Substitutions in an antibody Fv against a DUF721 domain-containing protein

Target, a DUF721 domain-containing protein from Acidimicrobiales: MPWTPLPDPNGPPPTNLGDVLPLVVEGLGAPSVDVLVLVHERWPEVVGEEVAGHARPLGIDGSTLKVAAESPTWASHIRWSEAEIVARLSVLLGRDEVSSVAVRVARN

Starting Fv, with the heavy chain (HC) and light chain (LC) each numbered sequentially: VH: QVQLQQWGAGLLKPSETLSLTCAVYGGSISDYAWSWIRQPPGKGLEWIGEIQRGGKTNYNPSLKSRVTMSVDTSKNQFSLKVSSVTAADTAVYFCARMYFGFSKSDVWGKGTTVTVSS VL: QSVLTQPPSASGTPGQRVSISCSGSSSNFGDSFVWWYQQLPGTAPKLLIFLNNYRPSGVPDRFSGSKSGTSASLAISGLRSEDEADYYCAAYLPNEEALVFGTGTKVTVL

Here is the predicted structure of the unmutated complex.
């Protein structure tokens, strides 16, 4: 099952999925949740130290990492860096789950 | 201390296929994306493209129709092919790991001179 | 294809400051970070500056970079004889969907 955003439009989404997973989901084996936790907790290792403060992960759709960048310049850099970002994720995850990066400019 | 050594045929006739190989020492090829860059005589540098361990590529669109890159993880090597060469493909070709803001530095091979004769 | 234009040459005496410009189009280069490479004679390029003004570990602080709009600059303060080399700017240009290198500047130490 691909990684999907939490589908609760009327309630606050959980912001600490990693804190919930060990207590509830031990029997389910949901590897997409560990990918979400890793991306959020290790963001500078995914995109680089200088980039991490200027972009944020939006989620993973299928095998695509979705990213919001604060400006067109940062978005362009992230698109240029796609292959390295994918390589870094594969190393951090120990498997090839993410194969591409889609980036958009976030509104202020 | 990652080091790159590169080799391949240096003299080609028009319409032949350029084939270059780059070996990675002191690190695993699977941990990074790898690039090829060329420099025609007396001219600037041109980025050809990059490849990652799963074989996914990003090619310079100006060259994409003629370029193929591959990775051989068992040999810790990556390769470049450029088909249908002409005199415009005469250049020094470099393999590299380019720096993207991690703590590691860029790493370049020493270059391979390729000449396409008439 | 878009071009990143640099002066073909620059020179200075030891101890002086040399600046190298890099310019491109507003619709393309204006929204890009600049990278700077040094290429000593007969060698591969070496990264000096990334993301406009950051230095990788091991690059002396006498090398500095800046970018404003469509113009970027590499400055070499305290010029030394070993700085005699070709210098290239580079940027990922979105319209080209590629990393594009500048035309290059030969720095001569007099």
């Amino acid at each position: 099952m691909p990684w999907t955003p939490l589908p609760d439009p009327n309630g606050p989404p959980p912001t600490n999925l990693g804190d919930v997973l060990p207590l509830v989901v031990e029997g389910l084996g949901a590897p997409s949740v560990d990918v979400l936790v890793l991306v959020h907790e290790r963001w500078p290792e995914v995109v680089g130290e200088e980039v991490a403060g200027h972009a944020r992960p939006l989620g993973i759709d299928g095998s695509t990492l979705k990213v919001a960048a604060e400006s067109p310049t940062w978005a362009s850099h992230i698109r240029w860096s796609e292959a390295e970002i994918v390589a870094r994720l594969s190393v951090l995850l120990g498997r090839d789950e993410v194969s591409s990066v889609a980036v958009r400019v976030a509104r202020n | 201390q990652v080091q790159l050594q590169q080799w391949g045929a240096g003299l080609l006739k028009p319409s032949e296929t350029l084939s270059l190989t780059c070996a990675v020492y002191g690190g695993s090829i699977s941990d990074y994306a790898w690039s090829w860059i060329r420099q025609p005589p007396g001219k600037g540098l041109e980025w050809i493209g990059e490849i990652q361990r799963g074989g996914k590529t990003n090619y310079n669109p100006s060259l994409k129709s003629r370029v193929t890159m591959s990775v051989d993880t068992s040999k810790n090597q990556f390769s470049l092919k450029v088909s249908s060469v002409t005199a415009a493909d005469t250049a020094v070709y470099f393999c590299a790991r380019m720096y993207f803001g991690f703590s590691k530095s860029d790493v370049w091979g020493k270059g391979t001179t390729v000449t396409v004769s008439s | 294809q878009s071009v990143l234009t640099q002066p073909p040459s620059a020179s200075g005496t030891p101890g002086q400051r040399v600046s190298i410009s890099c310019s491109g189009s507003s619709s393309n280069f204006g929204d890009s970070f600049v990278w700077w490479y040094q290429q000593l004679p007969g060698t591969a390029p070496k990264l000096l500056i990334f993301l406009n003004n950051y230095r990788p570990s091991g690059v002396p602080d006498r090398f500095s970079g800046s970018k404003s709009g469509t113009s970027a600059s590499l400055a070499i303060s305290g010029l030394r004889s070993e700085d005699e080399a070709d210098y290239y700017c580079a940027a990922y240009l979105p319209n080209e969907e590629a990393l594009v290198f500048g035309t290059g500047t030969k720095v001569t130490v007099l």

All structures here, and all effects on binding, are computed rather than measured.

Step 1. With the starting Fv as the reference, we put leucine in place of LC Tyr92, which packs against target Trp80, and serine in place of LC Pro94, which grazes target Ser76. Under this pair, the interface is predicted to become neither stronger nor weaker. Both contacts survive, though the pose shifts and HC Phe100 leaves target Trp80 and Ser81. Leucine seems a passable nonpolar stand-in, but the reference stays.

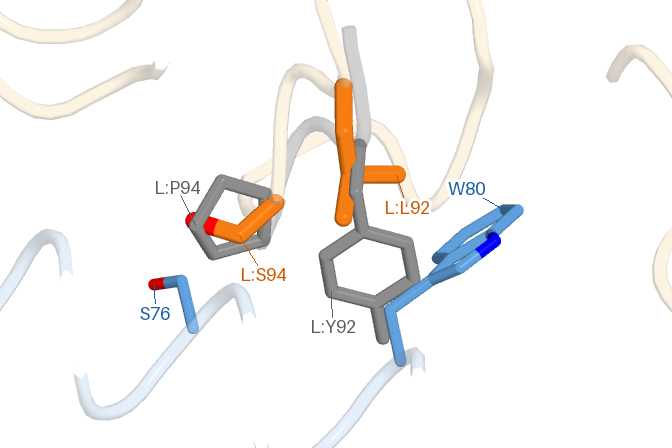
LC Tyr92 to leucine and LC Pro94 to serine, with old side chains gray, new ones orange, and target Ser76 and Trp80 blue. Here and below, any dashes link polar atoms that lie close in one sampled model; the description keeps to bonds found in a majority of the models.

Step 2. Phenylalanine replaces HC Glu50, which lies against target Ala83, and leucine replaces HC Phe100, which covers target Trp80, Ser81 and Glu84. In this variant, the binder's modelled hold is essentially unchanged. The new ring reaches Trp80 as well as Ala83, while the leucine packs only against Trp80 and makes a backbone hydrogen bond to target His77. Gains and losses may cancel.

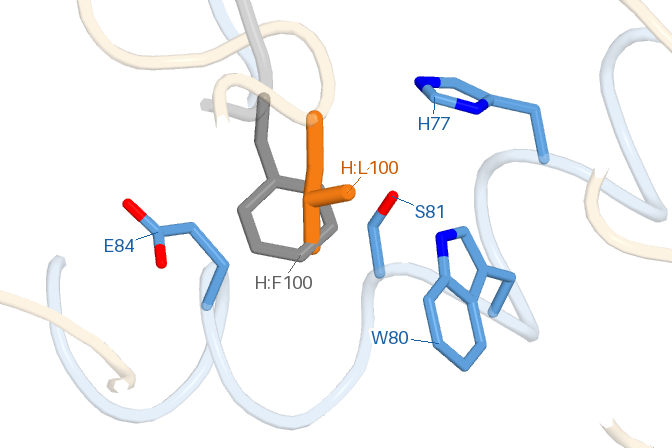
HC Phe100 to leucine, with target His77, Trp80, Ser81 and Glu84.

Step 3. Threonine goes in place of HC Gly101, which skims target Gly48 through Glu50, and serine in place of LC Phe33, which rests on target Thr73, Trp74 and His77. With both, the predicted hold loosens sharply. No reliable pose emerges, and either the lost ring or a stiffer HC loop could be responsible.

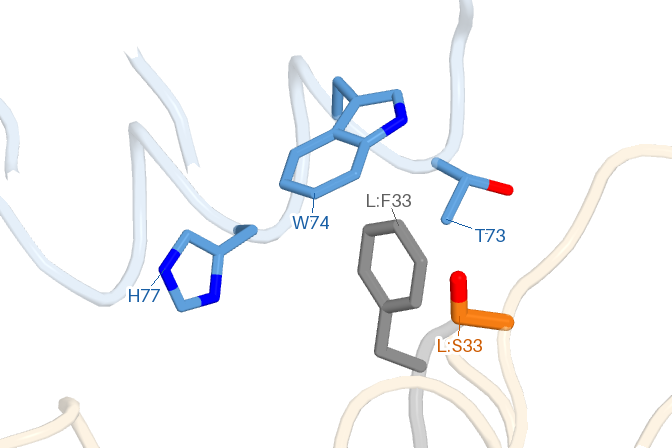
LC Phe33 to serine, with target Thr73, Trp74 and His77.

Step 4. We try isoleucine alone in place of LC Phe33, over the same target patch. The interface is expected to become much weaker. The Fv cannot be placed with confidence, but hydrophobicity alone appears insufficient beside the target's Trp74 and His77 rings.

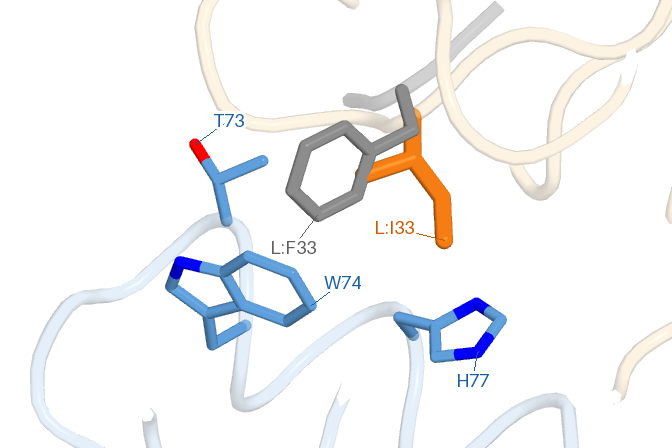
LC Phe33 to isoleucine, overlaid on the reference pose by target Thr73, Trp74 and His77.

Step 5. Tyrosine replaces LC Leu99, another neighbour of target Trp80. In the tyrosine variant, the computed hold is weaker. The pose is uncertain; perhaps a longer side chain with a polar tip fits poorly against the indole.

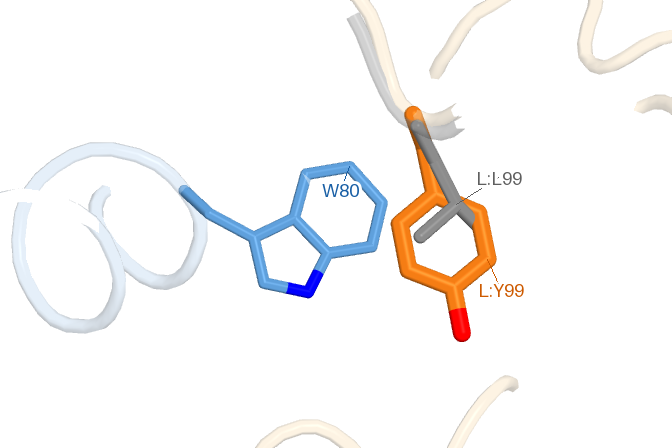
LC Leu99 to tyrosine, overlaid on the reference pose by target Trp80.

Step 6. Glutamine goes in place of HC Asp31, which touches target Val91. With glutamine, the predicted grip loosens. There is no dependable pose, and the old contact does not explain the preference for aspartate.

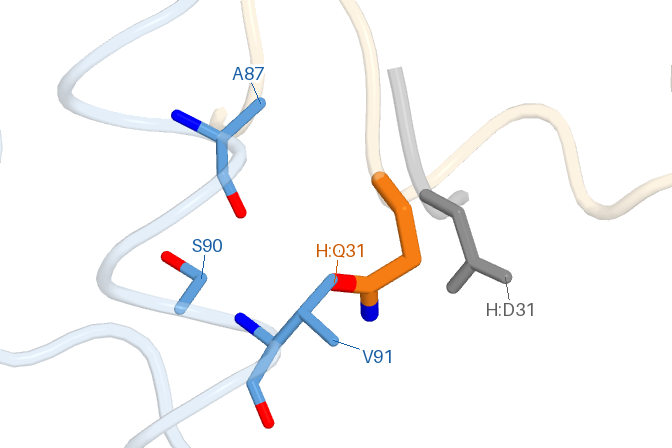
HC Asp31 to glutamine, overlaid on the reference pose by target Ala87, Ser90 and Val91.

Step 7. Aspartate replaces HC Tyr32, which leans on target Glu84, and glutamate replaces LC Tyr92, beside target Trp80. Under these substitutions, the modelled interface becomes far weaker. The geometry is unresolved, but one carboxylate would face another acid and the other a largely nonpolar ring, so either could be costly.

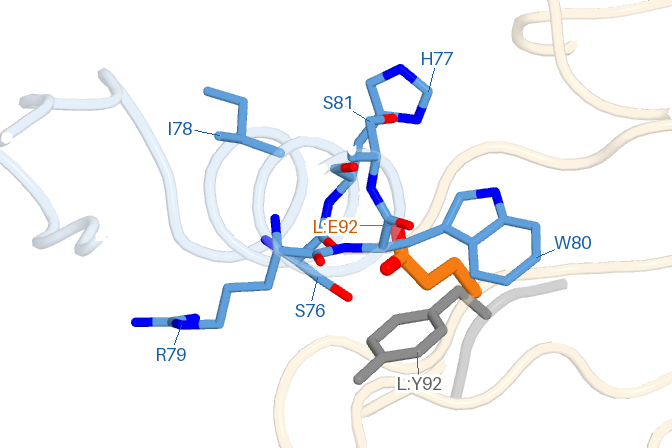
LC Tyr92 to glutamate, overlaid on the reference pose by target Ser76 through Ser81.

Step 8. We put leucine in place of HC Gln52, which contacts target Val86, and histidine in place of LC Ser32, which brushes target Thr73. This variant's predicted hold is much weaker. Without a trustworthy pose or single substitutions, we cannot separate the loss of an amide from the addition of a bulky ring.

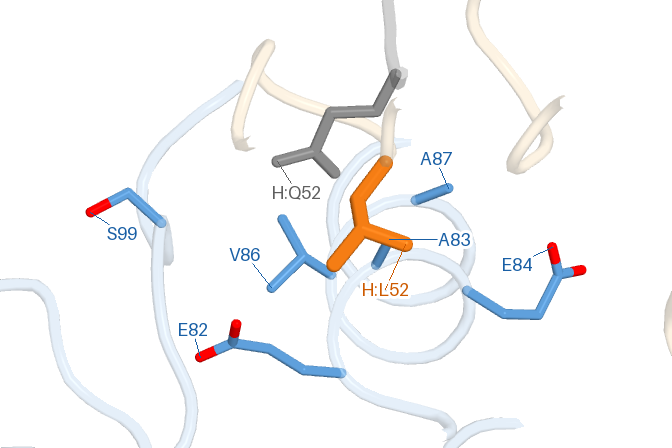
HC Gln52 to leucine, overlaid on the reference pose by target Glu82, Ala83 and Val86.

Step 9. Leucine replaces HC Phe102, which sits against target Val47, Gly48, Glu84 and Arg88, and methionine replaces LC Ser32, near target Thr73. With these, the computed hold stays about the same. Leucine keeps only Arg88, while methionine reaches target Ser76 and LC Trp35 meets target His77. The added LC packing may offset the HC losses.

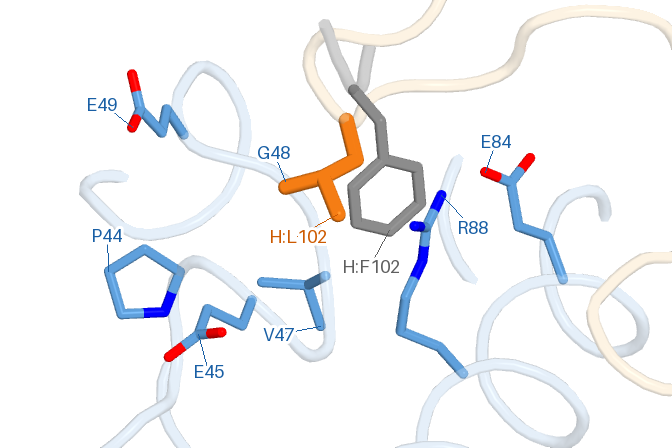
HC Phe102 to leucine, with target Val47, Gly48, Glu84 and Arg88.

Step 10. Tryptophan goes in place of LC Phe33, on target Thr73, Trp74 and His77. The interface is predicted to weaken greatly, and no convincing pose remains. Since isoleucine also fares badly, the site probably needs a flat ring of about phenylalanine's size.

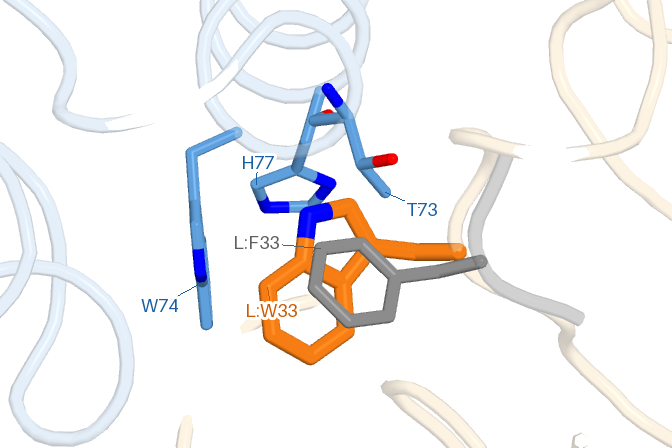
LC Phe33 to tryptophan, overlaid on the reference pose by target Thr73, Trp74 and His77.

Step 11. Glutamate replaces HC Phe102, the ring against target Val47, Gly48, Glu84 and Arg88. In the glutamate variant, the modelled hold is stronger, and this becomes the reference. The carboxylate forms a salt bridge with Arg88, which plausibly outweighs both the lost ring and a close approach to the like charge of target Glu45.

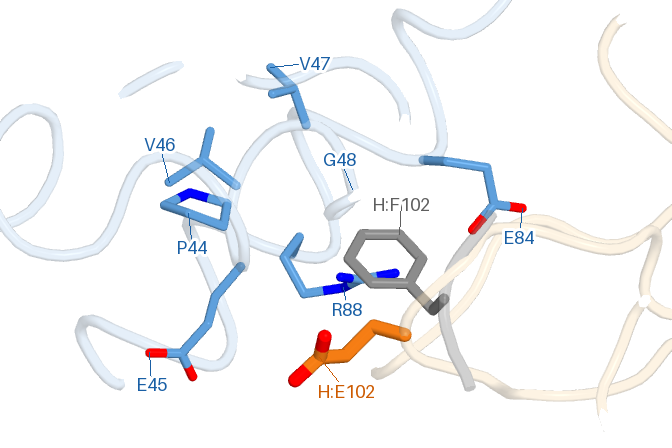
HC Phe102 to glutamate, with target Glu45, Val47, Glu84 and Arg88.

Step 12. Proline replaces HC Ala33, which touches target Ala83 and hydrogen-bonds through its backbone to target Glu84, and isoleucine replaces HC Lys56, the salt-bridge partner of target Glu82. With both, the predicted hold loosens severely. No pose is secure, but proline lacks a backbone NH and isoleucine lacks a charge, so either polar link could be lost.

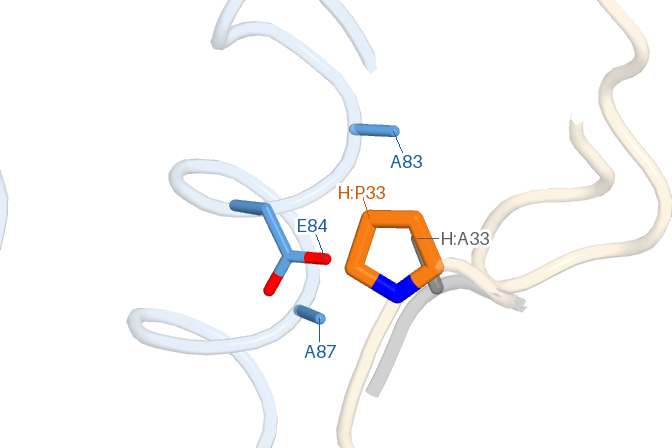
HC Ala33 to proline, overlaid on the reference pose by target Ala83, Glu84 and Ala87.

Step 13. Arginine goes in place of HC Glu102, which pairs with target Arg88 near target Glu45. Under this substitution, the interface is expected to become far weaker. The placement is unreliable, though repulsion from Arg88 is a reasonable explanation, with Glu45 apparently offering no rescue.

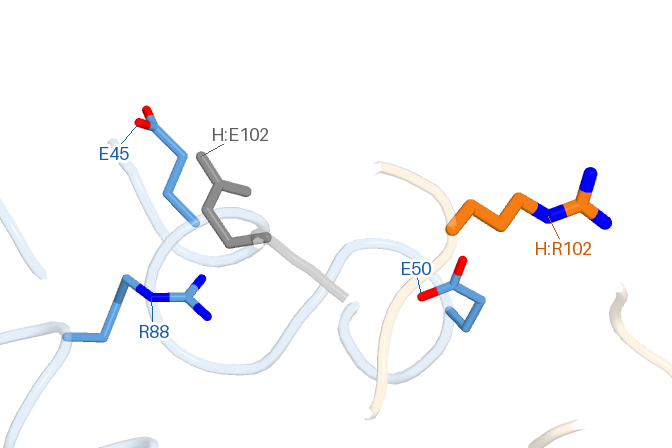
HC Glu102 to arginine, overlaid on the reference pose by target Glu45, Glu50 and Arg88.

Step 14. Arginine replaces HC Lys56, which pairs with target Glu82. In this variant, the computed hold is weaker. Arginine keeps the salt bridge and hydrogen-bonds to the backbone of target Ser99, so the contacts do not account for the loss.

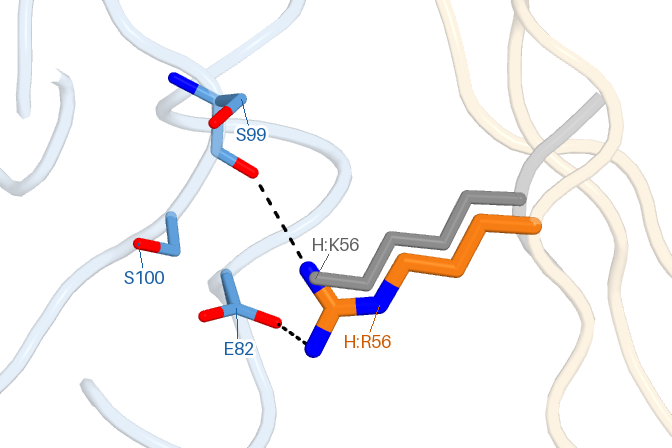
HC Lys56 to arginine, with target Glu82, Ser99 and Ser100.

Step 15. We put alanine in place of HC Glu102, by target Glu45 and Arg88, and lysine in place of LC Tyr54, which lies on target Glu50. With this pair, the predicted hold tightens, and both enter the reference. Lysine adds a salt bridge to Glu50. Alanine gives up Arg88 but escapes Glu45, touches target Val47 and Glu84, and makes a backbone hydrogen bond to the latter. Either substitution could supply the gain.

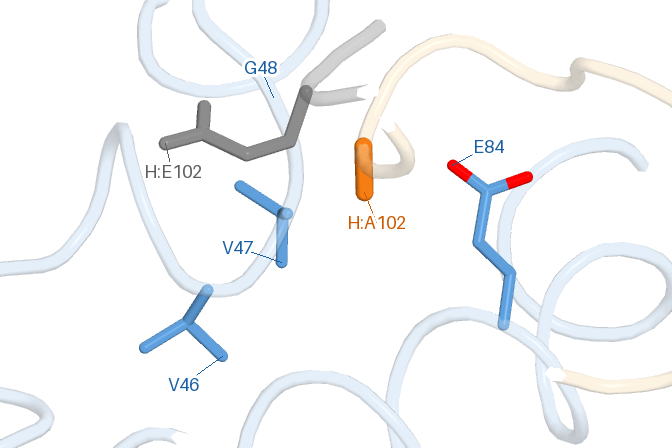
HC Glu102 to alanine, with the old binder overlaid on the new pose by target Val46, Val47, Gly48 and Glu84.

Step 16. Tyrosine replaces HC Ala33, against target Ala83, and phenylalanine replaces LC Leu99, against target Trp80. Under the two, the modelled interface becomes much weaker. The Fv finds no well-defined position; both side chains grow, so crowding at either site is plausible.

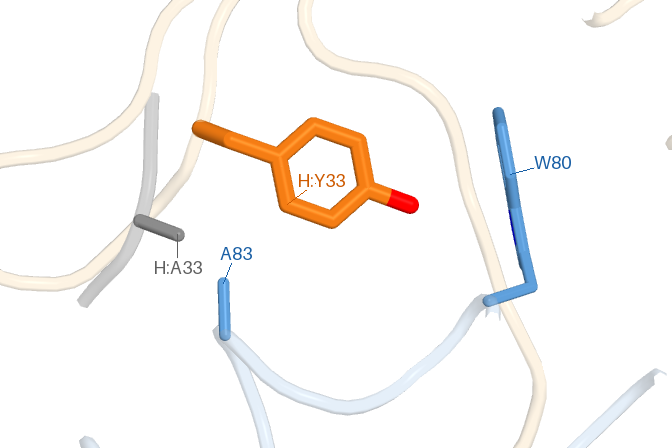
HC Ala33 to tyrosine, with target Trp80 and Ala83.

Step 17. Phenylalanine goes in place of HC Ala102, on target Val47 and Glu84, and glutamate in place of LC Pro94, which just reaches target Ser76. In this variant, the predicted hold is stronger, and both are kept. The ring spreads over target Val46, Val47, Gly48, Glu84, Ile85 and Arg88, while the glutamate hydrogen-bonds to Ser76 and forms a salt bridge with target Arg79. Broader packing and charge pairing may both contribute.

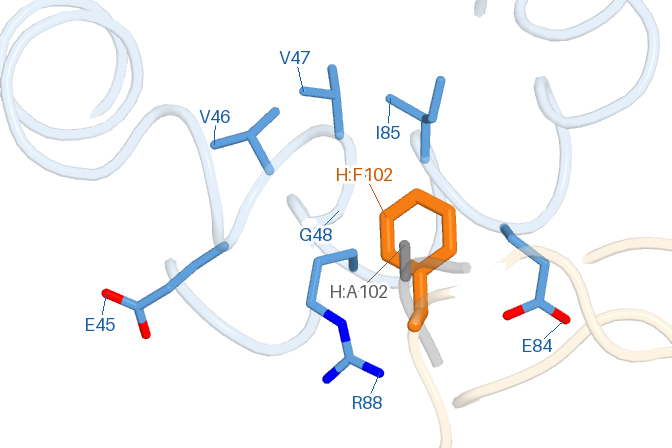
HC Ala102 to phenylalanine, with target Val46, Val47, Gly48, Glu84, Ile85 and Arg88.

The step 17 variant ranks best overall and is predicted to bind far better than the start. With phenylalanine back at HC position 102, it differs from the start only by LC Lys54 and LC Glu94.

Its sequence: VH: QVQLQQWGAGLLKPSETLSLTCAVYGGSISDYAWSWIRQPPGKGLEWIGEIQRGGKTNYNPSLKSRVTMSVDTSKNQFSLKVSSVTAADTAVYFCARMYFGFSKSDVWGKGTTVTVSS VL: QSVLTQPPSASGTPGQRVSISCSGSSSNFGDSFVWWYQQLPGTAPKLLIFLNNKRPSGVPDRFSGSKSGTSASLAISGLRSEDEADYYCAAYLENEEALVFGTGTKVTVL

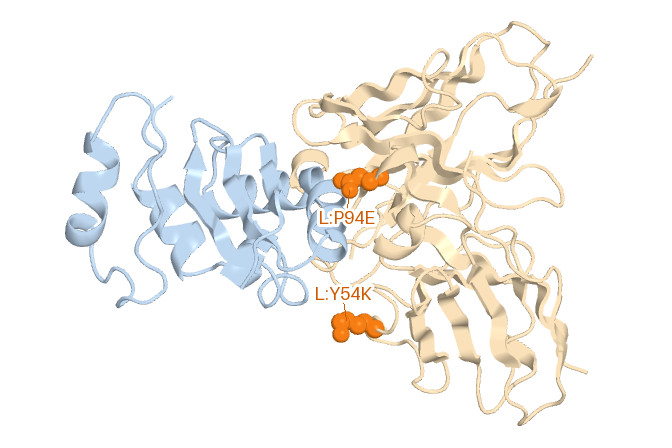
The final complex, with the target pale blue, the binder pale orange and side chains that differ from the start as orange spheres.

The predictions favor a closely fitted nonpolar centre. Phenylalanine suits LC position 33, over target Thr73, Trp74 and His77. Target Trp80 is surrounded by HC Trp47, HC Phe100, LC Tyr92 and LC Leu99, with leucine tolerated at HC 100 and LC 92 in paired substitutions. HC 102 is more permissive: phenylalanine offers broad packing, glutamate pairs with target Arg88 and does better in the only direct comparison, and leucine and alanine are accepted alongside other changes.

Around that centre, they favor complementary charges: LC Lys54 for target Glu50, LC Glu94 for target Arg79, HC Lys56 for target Glu82, and HC Arg53, never varied, for target Asp96. They disfavor isoleucine or tryptophan at LC 33, tyrosine at LC 99, glutamine at HC 31, and arginine at HC 56 or 102. Acids at HC 32 and LC 92, and proline or tyrosine at HC 33, also look risky, though that evidence comes only from paired substitutions.